# Designing a nanobody against an HPr protein

The target is an HPr family phosphocarrier protein from Ezakiella.

Target sequence: MIEREFTITDSIGIHARPAALLVNMVKGLGLDVEIEKNGKTAKANSLIGLMGLAAKAGDTIKVRLADGNEEALDKIMEFLKENL

Starting nanobody, numbered sequentially along its chain: QVQLVESGGGVVQPGRSLRLSCAASGSIFYLIRVGWYRQAPGKQRELVASINSHRGSTNYADSVKGRFTISRDNSKNTMYLQMNSLKPEDTAVYYCYAKILLPPDAPRGGLNDYWGQGTQVTVSS

All structures and outcomes here are computed predictions, and none has been confirmed by experiment.

## CDR2 and the target's C-terminus

Round 1 changes the binder's asparagine 52 to lysine and leucine 102 to threonine, and ranks worse than the starting design. Asn52 hydrogen bonds to the backbone of target Glu82, while Leu102 only grazes target Asn24. The variant cannot be placed reliably on the target, so the cause is unclear, and the starting design remains the current lead.

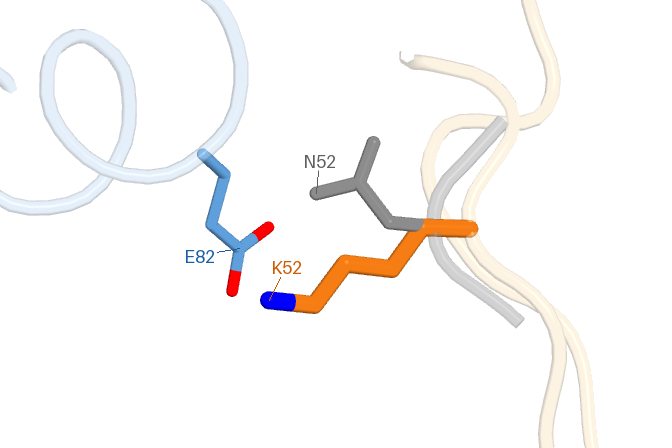
Asparagine 52 to lysine beside target Glu82, with the old side chain gray, the new one orange and the target's residues blue. Each close-up shows one of several predicted models, with close polar atoms joined by dashes; the text counts only contacts that most of the models share.

Round 2 changes phenylalanine 29 to leucine, asparagine 52 to arginine, histidine 54 to valine and proline 103 to leucine. The combination is predicted to be beneficial and becomes the current lead. Arg52 replaces the backbone hydrogen bond with a salt bridge to target Glu82. Val54 gives up histidine's hydrogen bonds to target Asp10 and Asn83, but packs against Arg17 as well as Pro18 and Asn83. The binder's Leu29 keeps target Asn24 and loses Leu21, while Leu103 makes no lasting contact. Charge pairing and compact packing may both help, but no single mutation can be credited.

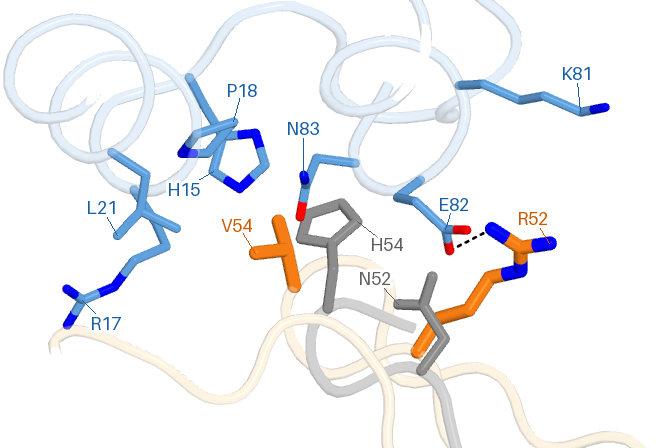
Histidine 54 to valine and asparagine 52 to arginine, with target Arg17, Pro18, Glu82 and Asn83.

## CDR1 and the target's helices

Round 3, tyrosine 30 to aspartate, is predicted to be severely damaging. The tyrosine lies against target Arg17 and Leu21, and the variant has no dependable pose. Although aspartate could in principle pair with arginine, a short, charged side chain probably cannot replace the ring's cover over the leucine.

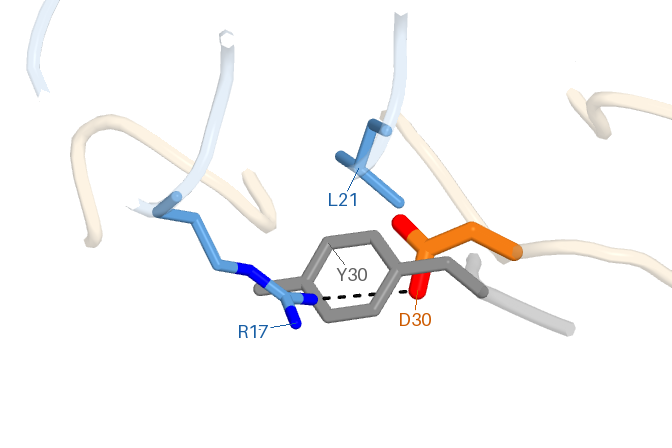
Tyrosine 30 to aspartate, with target Arg17 and Leu21.

Round 4 changes tyrosine 30 to tryptophan and aspartate 113 to valine, and ranks far worse. It keeps an aromatic ring and removes a negative charge near target Glu78, yet the model cannot settle on a complex. The larger ring may not fit, or Asp113 may support the CDR3 loop.

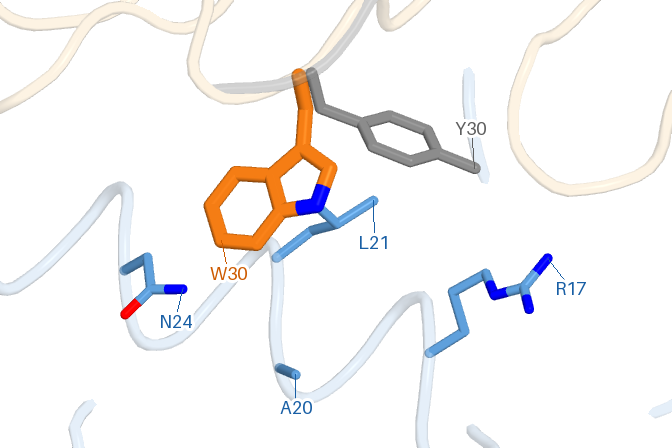
Tyrosine 30 to tryptophan, with target Arg17, Ala20, Leu21 and Asn24.

In round 5, isoleucine 32 to serine with lysine 99 to histidine gives a much poorer predicted binder. Ile32 packs against target Glu82 and Asn83, and Lys99 forms a salt bridge with target Glu78. Serine offers little packing surface and histidine is shorter and mostly uncharged, so either could explain why the placement becomes uncertain.

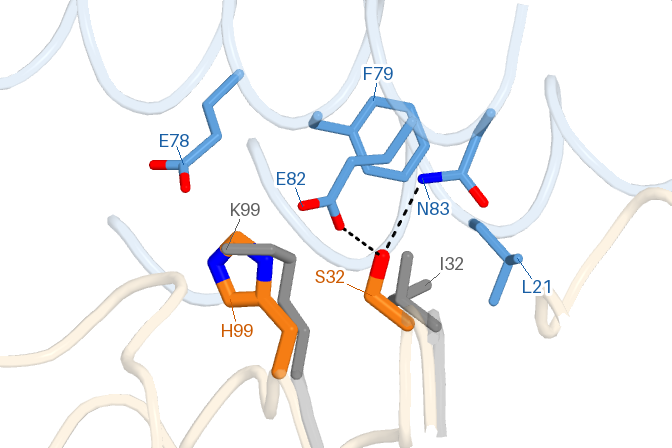
Isoleucine 32 to serine and lysine 99 to histidine, with target Glu78, Phe79, Glu82 and Asn83.

Round 6, arginine 33 to leucine, is predicted to be deleterious. Arg33 both packs against target Glu82 and forms a salt bridge with it. Leucine cannot pair with the carboxylate, and no reliable pose emerges, suggesting that this position needs more than packing.

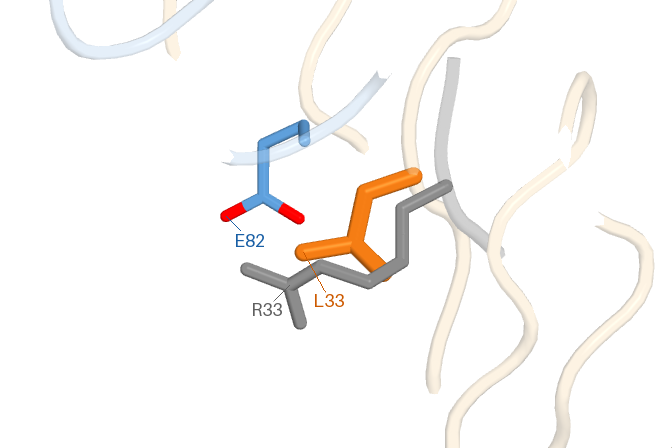
Arginine 33 to leucine, with target Glu82.

## CDR3 and the target's acidic patch

Round 7, proline 104 to valine, ranks worse. The proline brushes target Asn24 and Gly28, whereas valine packs against Gly28. That closer contact does not explain the result; losing proline's restraint on the loop may be costly in this design.

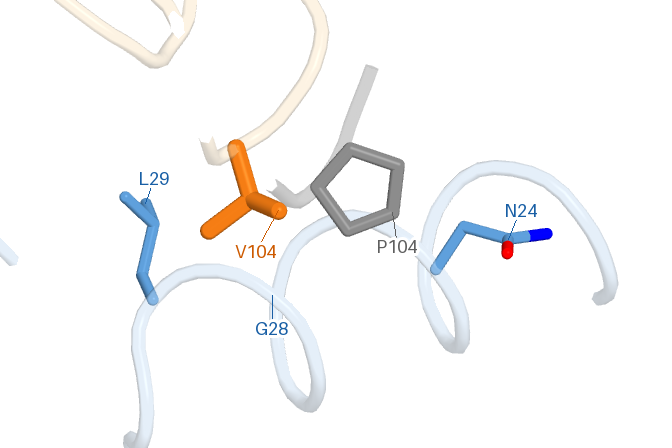
Proline 104 to valine, with target Asn24, Gly28 and Leu29.

Round 8 changes leucine 29 to phenylalanine, arginine 52 to asparagine, valine 54 to lysine and glycine 56 to aspartate, yielding a poorer predicted binder. Its pose is unresolved. The reversion at 52 removes a salt bridge to target Glu82, and Lys54 puts a positive charge where valine met target Arg17. Both are plausible costs, though inseparable from the other mutations.

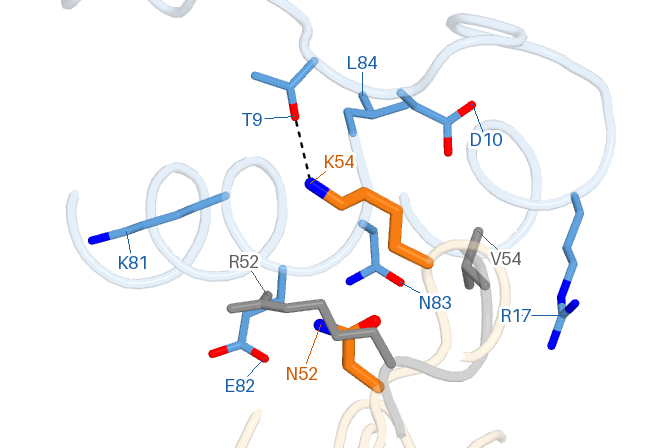
Valine 54 to lysine and arginine 52 to asparagine, with target Asp10, Arg17, Glu82 and Asn83.

Round 9, arginine 52 to isoleucine with arginine 55 to methionine, is predicted to be strongly deleterious. In the current lead, Arg52 pairs with target Glu82, while Arg55 hydrogen bonds to target Thr9 and packs against Asn83. The variant lacks a trustworthy pose, perhaps because both charges are removed beside an acidic surface.

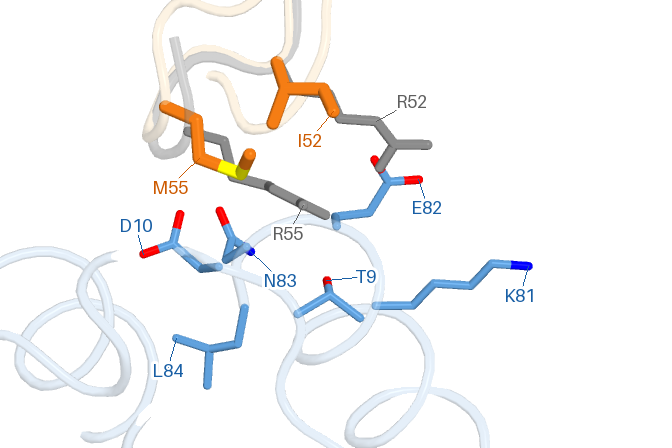
Arginine 55 to methionine and arginine 52 to isoleucine, laid onto the earlier design's pose, with target Thr9, Asp10, Glu82 and Asn83.

Round 10 changes leucine 111 to valine and aspartate 113 to glutamine, and ranks far worse, with no clear docking position. Leu111 packs against target Glu78 and Phe79 and makes a backbone hydrogen bond to Lys75. The shorter valine may fall short of this surface. As in round 4, removing the like charge at 113 does not rescue the pair.

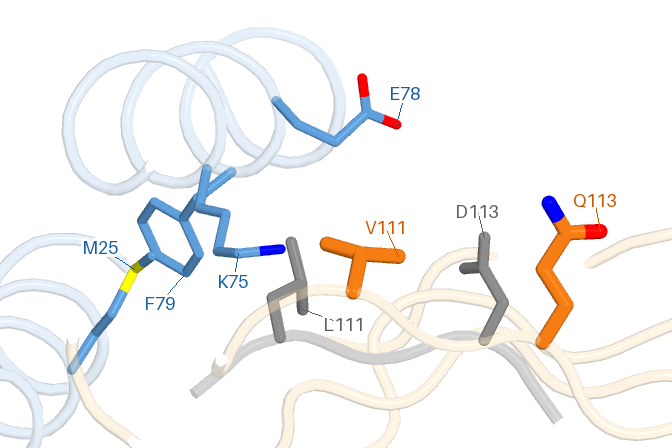
Leucine 111 to valine and aspartate 113 to glutamine, with target Met25, Lys75, Glu78 and Phe79.

In round 11, arginine 33 to asparagine with arginine 55 to lysine is predicted to be highly damaging. The model again finds no convincing complex. Lysine preserves the charge at 55, but asparagine cannot form the salt bridge from 33 to target Glu82, a likely cost given round 6.

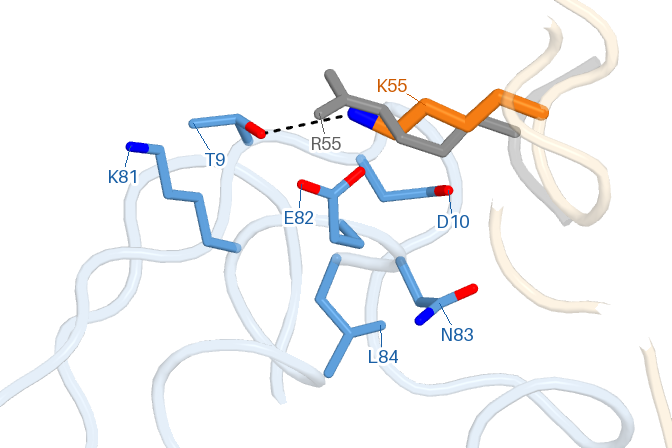
Arginine 55 to lysine, with target Thr9, Asp10 and Asn83.

## Around the target's Met25 and Asp10

Round 12 changes aspartate 105 to glycine and glycine 110 to isoleucine. The pair is predicted to be advantageous and is carried forward. Neither original residue holds a steady contact, and nor does Gly105, but Ile110 packs against target Met25 and Leu29. Arg52 also gains a hydrogen bond to the backbone of target Lys81. Covering the hydrophobic patch is the likeliest explanation, although Gly105 may help by freeing the loop.

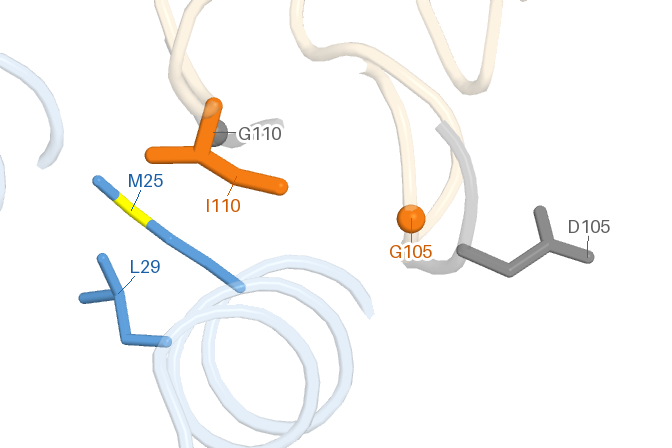
Glycine 110 to isoleucine and aspartate 105 to glycine, with target Met25 and Leu29.

Round 13 changes leucine 29 to phenylalanine, arginine 52 to asparagine, valine 54 to histidine and isoleucine 110 to glycine, and ranks far worse. These reversions remove the side chains behind the Arg52 salt bridge and the Val54 and Ile110 packing, leaving the pose uncertain. The four residues appear to matter as a group.

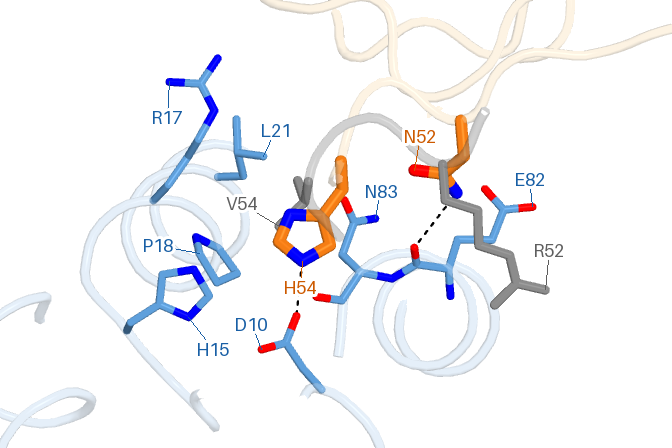
Valine 54 to histidine and arginine 52 to asparagine, with target Arg17, Pro18, Glu82 and Asn83.

Round 14, arginine 55 to isoleucine, produces a better predicted binder, which becomes the current lead. Arg55 had a hydrogen bond to target Thr9 and a salt bridge to Asp10; isoleucine instead packs against Asp10 and keeps contact with Asn83. Arg52 switches its salt bridge from target Glu82 to Asp10. One arginine thus seems sufficient here, which could explain the contrast with round 9, where both were lost.

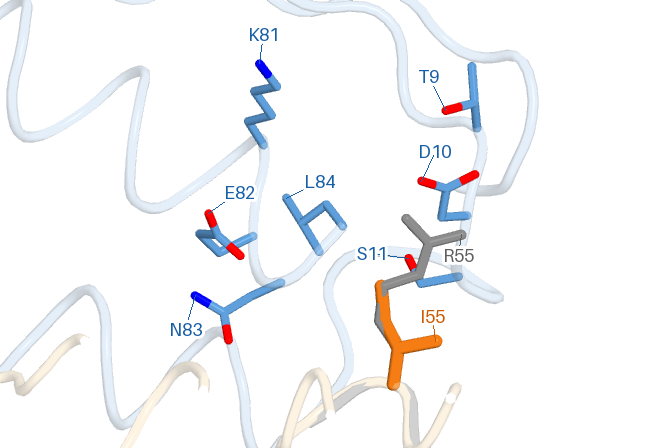
Arginine 55 to isoleucine, with target Thr9, Asp10, Glu82 and Asn83.

## The CDR3 loop and its neighbors

Round 15 changes proline 104 to valine and alanine 106 to asparagine. It ranks far better and takes over as the current lead. Val104 packs against target Gly28, which proline only skimmed, and Gly105 gains a backbone-to-backbone hydrogen bond with that residue. Asn106 lightly touches target Leu29. The binder's Leu101 trades target Leu21 for Phe79, while its Leu29 regains Leu21. Valine alone ranked worse in round 7, so the gain probably depends on Asn106 or on mutations adopted since, such as Gly105.

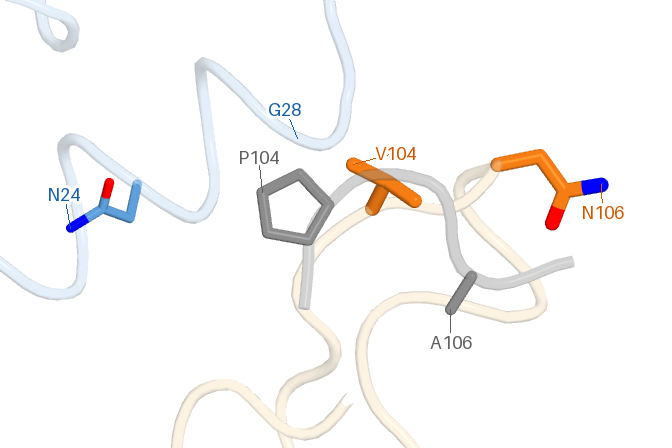
Proline 104 to valine and alanine 106 to asparagine, with target Asn24 and Gly28.

Round 16, isoleucine 55 to tyrosine with leucine 111 to glutamine, gives a far poorer predicted binder that cannot be positioned with confidence. Tyrosine may crowd target Asp10 and Asn83, and glutamine brings a polar group to the site where leucine covers target Met25 and Phe79. Either could be responsible.

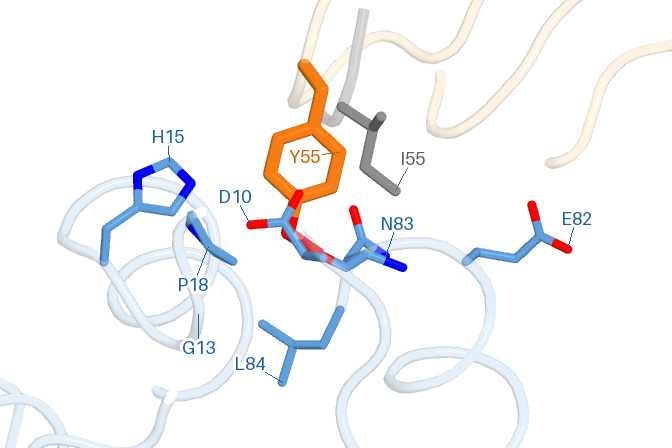
Isoleucine 55 to tyrosine, with target Asp10, Pro18 and Asn83.

Round 17, proline 107 to leucine, is predicted to be deleterious. Pro107 packs against target Leu29, Glu71 and Ala72, and its backbone hydrogen bonds to Lys75. Leu107 instead just brushes target Asn24 and Lys27, and contacts shift in all three CDRs. The proline's rigid ring probably holds the loop in place.

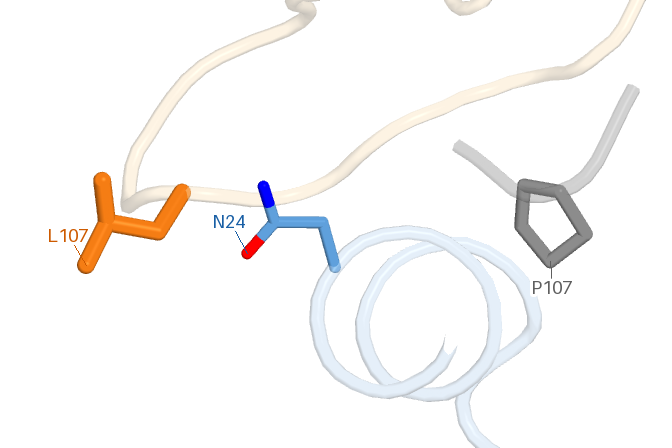
Proline 107 to leucine beside target Asn24, with the old binder laid onto the new pose.

## What this target favors

The best design is that of round 15, which ranks far better than the start and has a confidently predicted interface. It carries the new residues Leu29, Arg52, Val54, Ile55, Leu103, Val104, Gly105, Asn106 and Ile110.

Final sequence: QVQLVESGGGVVQPGRSLRLSCAASGSILYLIRVGWYRQAPGKQRELVASIRSVIGSTNYADSVKGRFTISRDNSKNTMYLQMNSLKPEDTAVYYCYAKILLLVGNPRGILNDYWGQGTQVTVSS

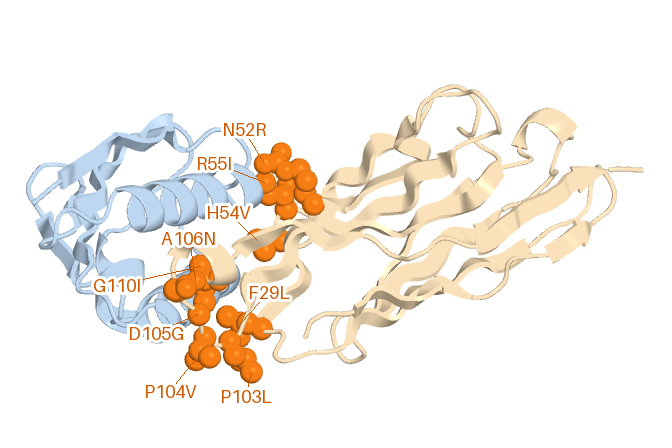
The final complex, with the target pale blue, the binder pale orange and side chains that differ from the start as orange spheres.

The predictions favor long, positive side chains opposite the target's acidic residues: Arg33 for Glu82, Lys99 for Glu78 and Arg52 for Asp10. Beside them, the binder's aliphatic Ile32, Val54 and Ile55 pack around target Asn83, and its Leu29 and Tyr30 cover target Leu21.

In CDR3, the predictions favor hydrophobic Leu101, Ile110 and Leu111 over the target's Met25, Leu29 and Phe79. Pro107 appears to steady the loop, while Val104, in the company of Gly105 and Asn106, rests on target Gly28.

The clearest mutations to avoid are aspartate at 30, leucine at 33 and leucine at 107, each of which ranks worse on its own. Evidence from combined mutations also cautions against losing the charge at 52 or 99, shrinking the side chain or making it polar at 32 or 111, and placing bulkier rings at 30 or 55.